How does a helical protein grip a surface where greasy side chains sit among charges and exposed backbone? Covering the greasy parts releases water, but any polar group buried along the way needs a new partner. That is the problem posed by our target, a DUF1573 domain-containing protein from a Bacteroidota bacterium. All structures and outcomes here are computed, and none is measured.

Target: MKKLIMFASLLFIVVSTNAQEPKSTTAETPAKENKNAAEIKFDVETYDFGTIKQGDKVSYDFAFTNTGKEPLIISNAQGSCGCTVPQWTKEPIAKSSKGTIHVEFNSAGKMWMQDKTVTISSNAKNPQVVLHLKGNVEAPAPVKTDEEGNKK

Starting minibinder: DLRILRKMMKMLIRHEMMKQLPPKEFKKEMMELNKEMQMMEMEIKEMMKKGDKEGKMLMMMYKMMKRYMQREYFEFQQKYDN

This is the structural model for those sequences.
């Protein structure tokens, strides 16, 4: 009797975990892949700004092409921090037309290796693309008060 | 040179202890630690200019320490830098 109750409890737990299957029919049925949908293709997705001094600002234009057949609309571009600010056109980009995402990085308060990102959201079949600004931020040279100070 | 090696060990210990700080304080302390590390780098560079035989080895050890701290700080930034 006790062994049957234990097995029933185990079986009930397994059944419970299956019970949350979302009732979504396959009503998320595959809208057929829209082969004609907009597609955003960047020439490069990573910019290496090299080594800069803390407090410097760098900027870069990420060039892209709409390689789909429908108009491309960029709905958002979001930086990984307030230090990384994107600018983009809100107007539709026609098929085969080019555009840019202008990104500015402010290195104030940053130090050493950086990998700042901008997430691009669009109506493309690749609806999210992550762009990277990478580089190194060096603090200013150490204060040289010791040169005028003395070694007593 | 034992003096510089002791400073490096103190920096490594300080770095490990600082990981227990709240993120904002850890960031501030790492910036202060980097200033001290830059001073050490300058000191080692001066030893190399004067032909001190241990300067190259110390620079290699300094760069290994710095790279370790830079890797750890990069991971910190990825988690807490918004």
């Amino acid at each position: 009797m006790k062994k049957l109750i234990m097995f029933a409890s185990l079986l009930f737990i397994v059944v419970s975990t299956n019970a949350q299957e979302p009732k979504s029919t396959t009503a998320e049925t595959p809208a057929k892949e829209n082969k004609n949908a907009a597609e955003i293709k960047f020439d490069v997705e990573t910019y290496d700004f090299g080594t800069i001094k803390q407090g410097d600002k760098v900027s870069y234009d990420f060039a892209f092409t709409n390689t789909g057949k429908e108009p491309l609309i960029i709905s958002n571009a979001q930086g990984s921090c307030g230090c990384t600010v994107p600018q983009w056109t809100k107007e539709p980009i026609a098929k085969s037309s080019k555009g840019t995402i202008h990104v500015e990085f402010n290195s104030a308060g940053k130090m050493w290796m950086q990998d700042k990102t901008v997430t691009i959201s669009s109506n493309a079949k690749n609806p999210q693309v992550v762009l990277h600004l990478k580089g190194n931020v060096e603090a200013p040279a150490p204060v040289k008060t010791d040169e005028e100070g003395n070694k007593k | 040179d034992l003096r510089i090696l002791r400073k490096m060990m103190k920096m490594l210990i300080r770095h490990e202890m600082m990981k227990q700080l709240p993120p904002k304080e850890f960031k501030k302390e790492m910036m202060e630690l980097n200033k001290e590390m830059q001073m050490m780098e300058m000191e080692i560079k001066e030893m190399m200019k004067k032909g001190d035989k241990e300067g190259k080895m110390l620079m290699m050890m300094y760069k290994m320490m710095k790279r370790y701290m830079q890797r750890e700080y990069f991971e910190f930034q990825q988690k807490y830098d918004n």

The binder's second and third helices face a target loop carrying Gly109, Lys110, Met111 and Trp112, the strand from Met113 to Lys116, and a proline-rich stretch around Pro140.

## Variant 1: M31H

Does M31H favour binding or disfavour it?

Result: It favours predicted binding. In helix 2, Met31 rests against target Gly109 and Met111, while histidine keeps only Met111. A partly polar ring may suit this loop, though the contacts alone do not explain the gain. This becomes the current lead.

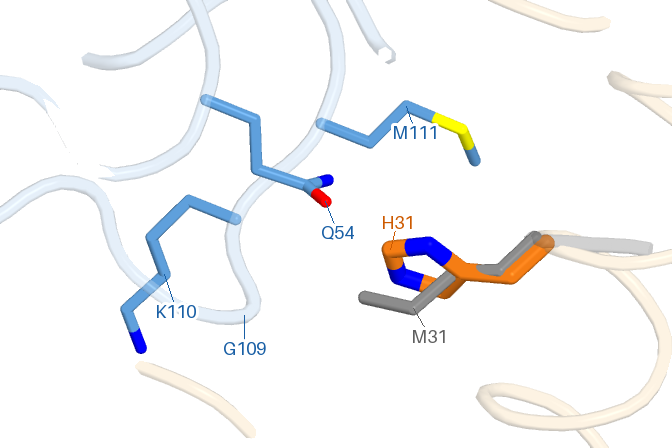
M31H near target Gln54 and Gly109 to Met111, with the old side chain gray, the new one orange and target residues blue. Only one of the repeated predictions is pictured each time, with dashes for its possible hydrogen bonds; some don't hold up in repeat predictions, and the text doesn't count them.

## Variant 2: M69A+Y73E+N82K

What would you say M69A+Y73E+N82K does to binding?

Result: It strongly disfavours predicted binding, and no reliable pose emerges. In helix 3, Tyr73 covers target Met111 and Trp112, whereas Met69 and terminal Asn82 only graze the target. Trading that ring for a charge is the likeliest cause, though the changes are not separated here.

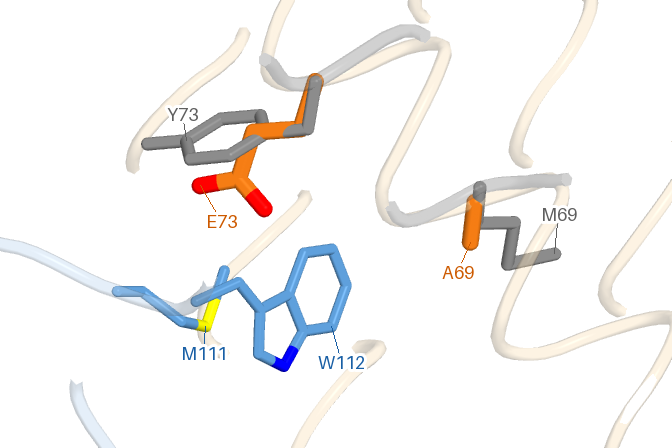
Y73E and M69A by target Met111 and Trp112, laid onto the earlier design's pose.

## Variant 3: K27A+M30Q+N82H

Should K27A+M30Q+N82H bind worse than the current lead?

Result: Yes, much worse in the model. Alanine gives up Lys27's hydrogen bond to the backbone of target Gly109. Gln30 still meets target Trp112 but is more polar than methionine, and His82 only brushes target Ser80. Either helix 2 change could be costly.

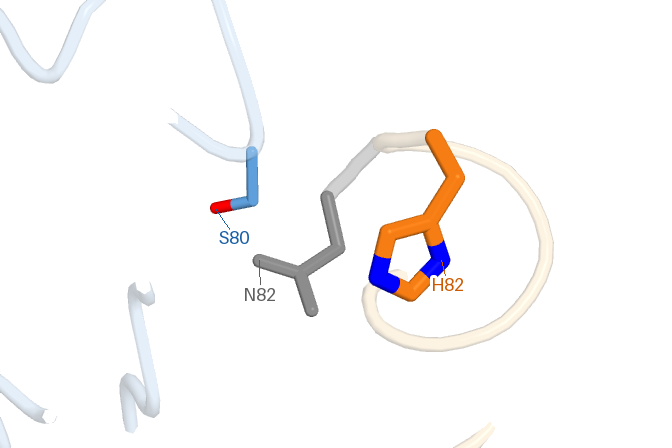
N82H near target Ser80, with the old binder laid onto the new pose.

## Variant 4: K27R+Q70D+F74A

If we introduce K27R+Q70D+F74A, should we expect improvement?

Result: No, expect a steep decline, with no dependable pose. Arginine keeps Lys27's charge, but aspartate puts a carboxylate where Gln70 meets target Trp112, and alanine removes the Phe74 ring lying over target Met113 to Asp115. Both helix 3 changes plausibly hurt.

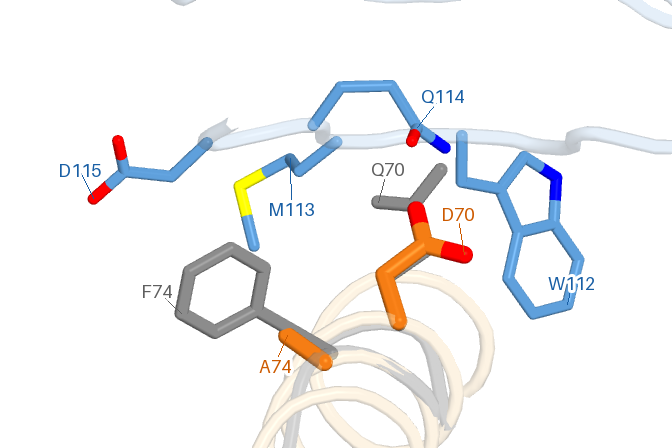
F74A and Q70D by target Trp112 to Asp115, laid onto the earlier design's pose.

## Variant 5: N34V+R71Y+N82E

Is N34V+R71Y+N82E bad news for binding?

Result: No, the prediction is neutral. Valine sits against target Met111 and Trp112 as Asn34 does, suggesting the amide is dispensable, and position 71 stays out of contact. Glu82 gains a backbone hydrogen bond with target Gly82, and His31 bonds to target Gln54, but Met39 leaves target Pro142. We keep the current lead.

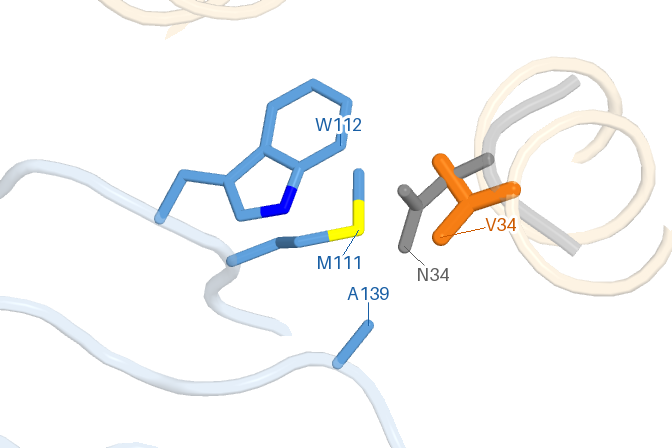
N34V beside target Met111, Trp112 and Ala139.

## Variant 6: Q70E+F74M+N82G

Q70E+F74M+N82G would impair recognition of the target. True?

Result: True, predicted recognition is badly impaired. Glu70 still lies on target Trp112, now joined by binder Lys66, and Gly82 remains peripheral. Met74 reaches target Met113 and Gln114 but loses Asp115. Burying a charge or giving up a flat ring could each be responsible.

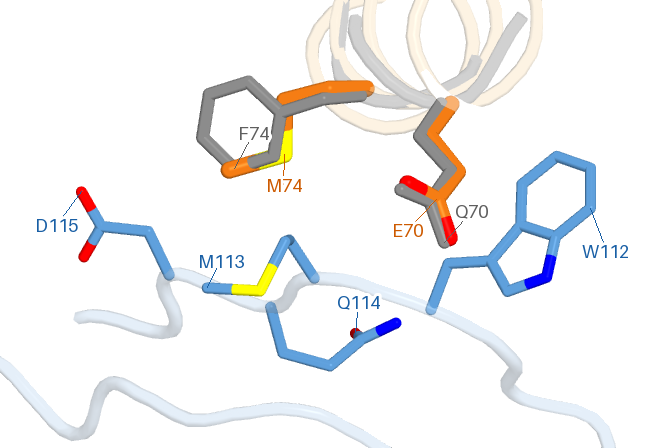
F74M and Q70E beside target Trp112 to Asp115.

## Variant 7: Q38M

Does Q38M favour binding or disfavour it?

Result: Neither, the model suggests. In helix 2, Gln38 hydrogen-bonds to the backbone of target Pro140 and leans on Pro142. Methionine keeps Pro142 and swaps the bond for contact with target Ala139, apparently an even trade that we do not carry forward.

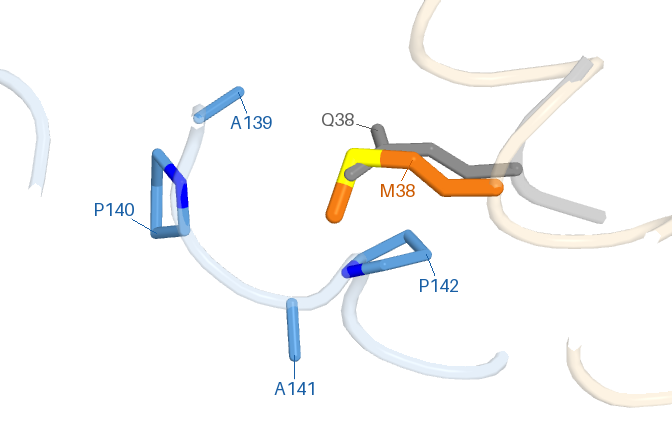
Q38M beside target Ala139 to Pro142.

## Variant 8: Y73A

How would you judge the effect of Y73A?

Result: It heavily disfavours predicted binding, leaving no trustworthy pose. This change stands alone, so we can assign the loss to Tyr73. A methyl group presumably cannot replace the ring's broad cover over target Met111 and Trp112.

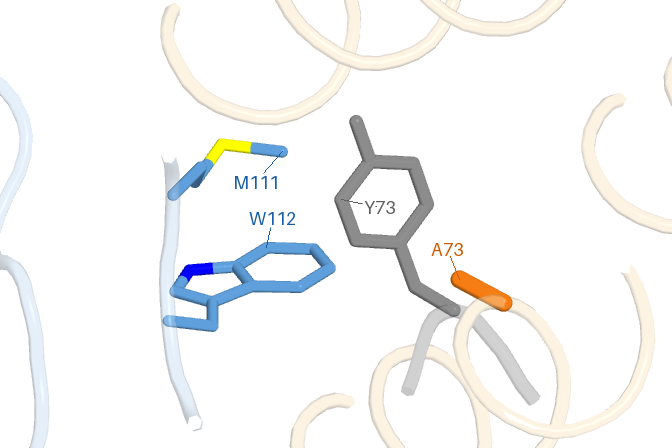
Y73A by target Met111 and Trp112, laid onto the earlier design's pose.

## Variant 9: K35R

As we decide what to keep, should K35R bind worse than the current lead?

Result: No, it is predicted to bind about the same. Lys35, in helix 2, skims target Pro142, and arginine finds no lasting partner. Little seems at stake in this swap of positive charges, and lysine stays.

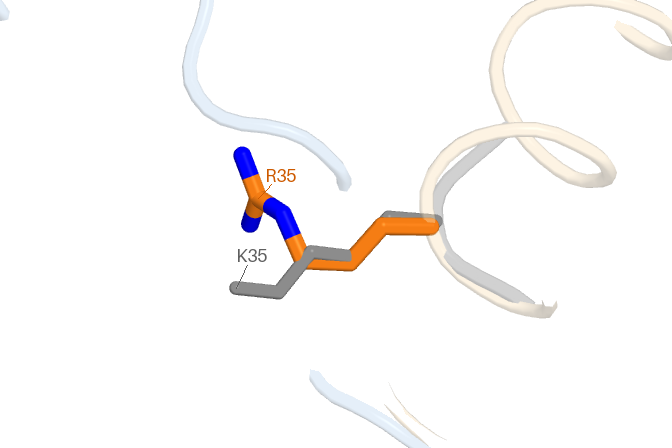
K35R, with no target residue close enough to be drawn.

## Variant 10: M69L

Should we expect M69L to improve the binder?

Result: No, expect no meaningful change. Methionine and leucine are both hydrophobic, and both only graze target Trp112, probably too lightly for shape to matter. Met69 stays.

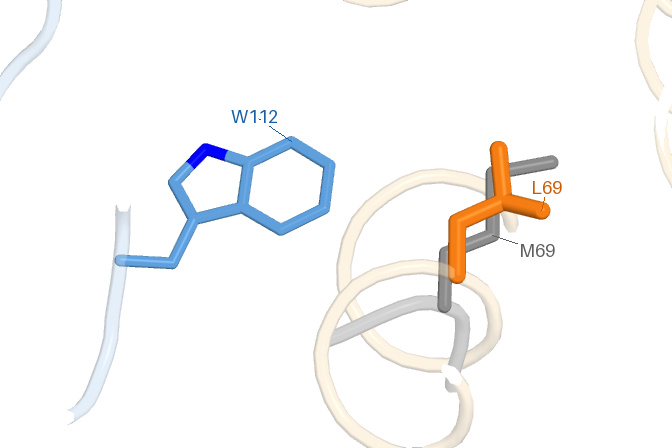
M69L beside target Trp112.

## Variant 11: H31Y+M69L+Q78K

Frankly, is H31Y+M69L+Q78K bad news?

Result: Yes, predicted binding suffers greatly. Tyr31 keeps target Met111 and adds hydrogen bonds to Gln54 and the Gly109 and Lys110 backbone. Lys78 loses glutamine's faint contact with target Asp115. Since M69L alone is neutral, suspicion falls on the other two, but the contacts do not account for the drop. More hydrogen bonds need not mean a better design.

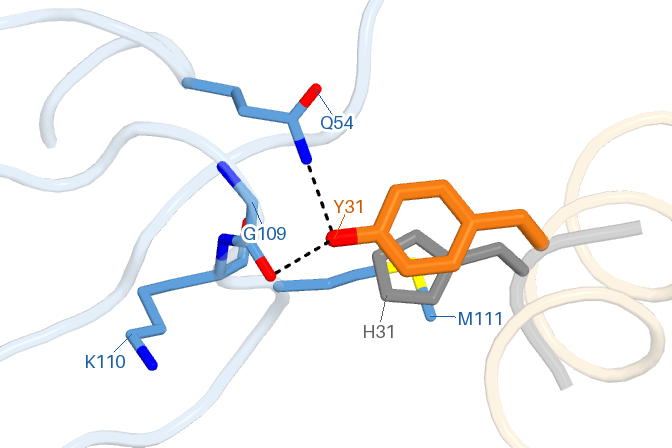
H31Y beside target Gln54 and Gly109 to Met111.

## Variant 12: R3L+N34A+M39L

R3L+N34A+M39L would impair recognition. True?

Result: Not true; predicted recognition improves. Position 3, in helix 1, makes no lasting target contact. Ala34 retains target Met111 and Trp112, and Leu39 retains Pro142. Nearby, Lys27 now also rests on target Gly109, while His31 gains a hydrogen bond to target Gln54 and contact with Pro140. Small, helix-friendly alanine may help helix 2 settle, though no change can be credited alone. All three pass into the current lead.

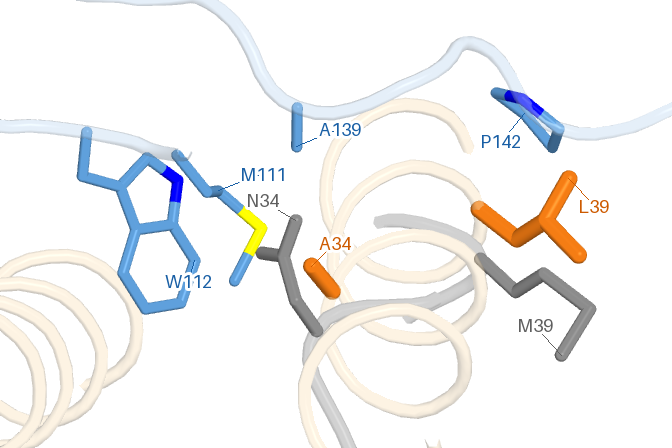
N34A and M39L beside target Met111, Trp112, Ala139 and Pro142.

## Variant 13: A34M+M42V+F74Y

Does A34M+M42V+F74Y favour binding or disfavour it?

Result: It sharply disfavours predicted binding. Met34 adds contact with target Ala139, Tyr74 keeps only Met113 of its strand partners, and position 42 stays clear. The pose shifts, pulling Lys27 off target Gly109 and His31 off Pro140. New contacts, including a salt bridge from Lys66 to target Glu138, do not compensate. Bulk at 34 or the hydroxyl at 74 may displace the helices.

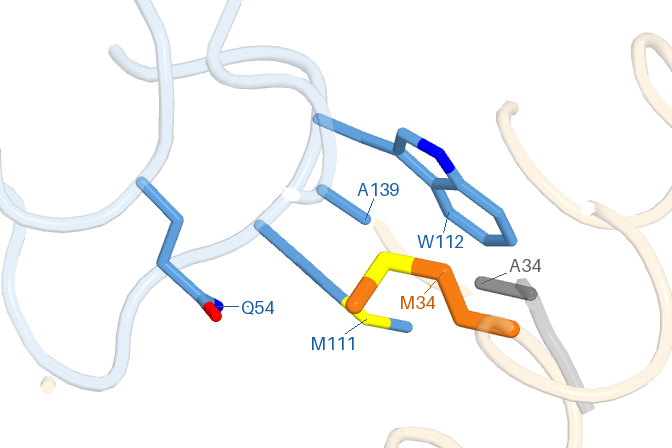
A34M beside target Gln54, Met111, Trp112 and Ala139.

## Variant 14: H31K+A34N+Q70M

What is your verdict on H31K+A34N+Q70M?

Result: It greatly disfavours predicted binding, and no convincing pose appears. Lysine replaces the ring linking target Gln54, Met111 and Pro140, bringing positive charge near target Lys110. Methionine replaces Gln70's amide against target Trp112. Earlier leads tolerate Asn34, so the other two changes are stronger suspects.

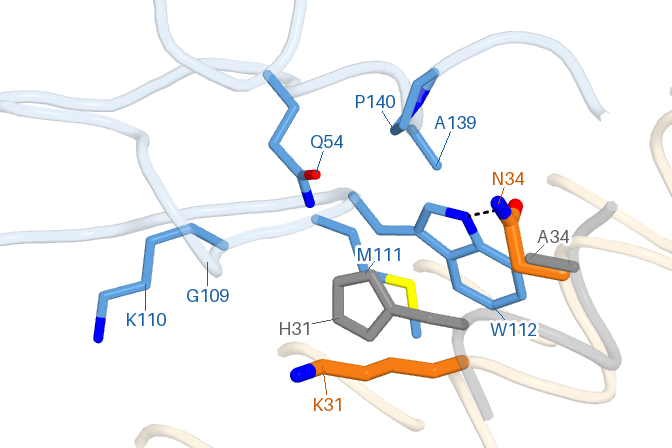
A34N and H31K by target Gln54, Gly109 to Trp112, Ala139 and Pro140.

## Variant 15: Y73E

Should Y73E bind worse than the current lead?

Result: Yes, far worse by prediction. Glutamate touches target Trp112 but abandons Met111. Gln77 loses its hydrogen bond to the target Met113 backbone, and the binder's tail moves from target Lys110 toward target Cys81 and Gly82. As with alanine, the missing ring probably matters, and a charge suits this greasy patch poorly.

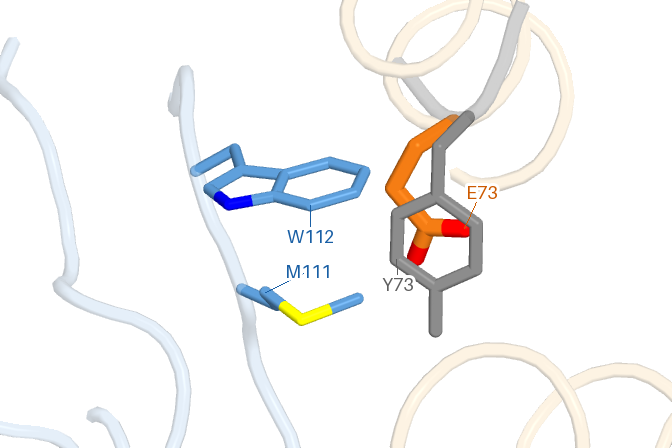
Y73E beside target Met111 and Trp112.

## Variant 16: H31F+Q38T+Q77M

If we introduce H31F+Q38T+Q77M, should the binder improve?

Result: No, expect a large decline. Phe31 spreads over target Gly109 to Met111 and Pro140 but cannot hydrogen-bond to Gln54, and Lys27 no longer rests on Gly109. Thr38 loses the bond to target Pro140. Met77 forfeits helix 3's bonds to target Gln114 and the Met111 and Met113 backbone. Since Q38M sheds the Pro140 bond harmlessly, positions 77 and 31 look more suspect.

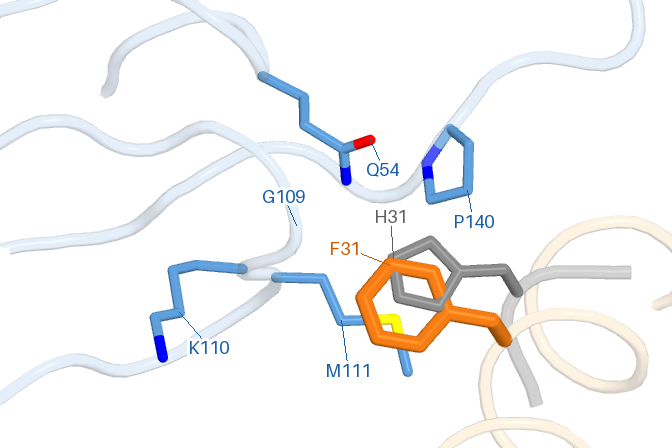
H31F beside target Gln54, Gly109 to Met111 and Pro140.

## What the target wants

The best design is variant 12, which carries R3L+M31H+N34A+M39L and is predicted to bind far better than the start.

Final minibinder: DLLILRKMMKMLIRHEMMKQLPPKEFKKEMHELAKEMQLMEMEIKEMMKKGDKEGKMLMMMYKMMKRYMQREYFEFQQKYDN

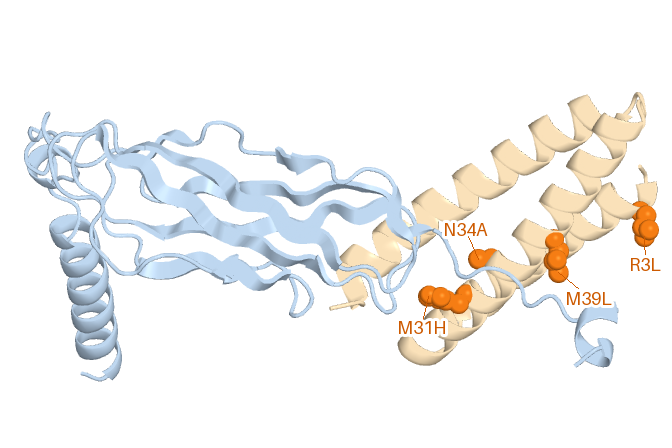
The final complex, with the target pale blue, the binder pale orange and side chains that differ from the start as orange spheres.

The predictions favour a binder that surrounds target Met111 and Trp112. Tyr73 is the clearest requirement, since alanine and glutamate each cause large losses on their own. Histidine is preferred to methionine at 31, where it ends up combining packing with a hydrogen bond to target Gln54.

Evidence from combined changes also favours a small residue at 34, Met30 and uncharged Gln70 against target Trp112, and Phe74 over the strand. Lys27 and Gln77 supply hydrogen bonds to the target backbone, while Asp81 pairs with target Lys110 in the model. Positions 35, 38 and 69 accept the single swaps tried, and methionine or leucine at 39 can meet target Pro142.

The predictions argue against removing the ring at 73. More tentatively, they discourage acids at 70, bulk at 34, larger rings or lysine at 31, and trading away the hydrogen bonds at 27 and 77.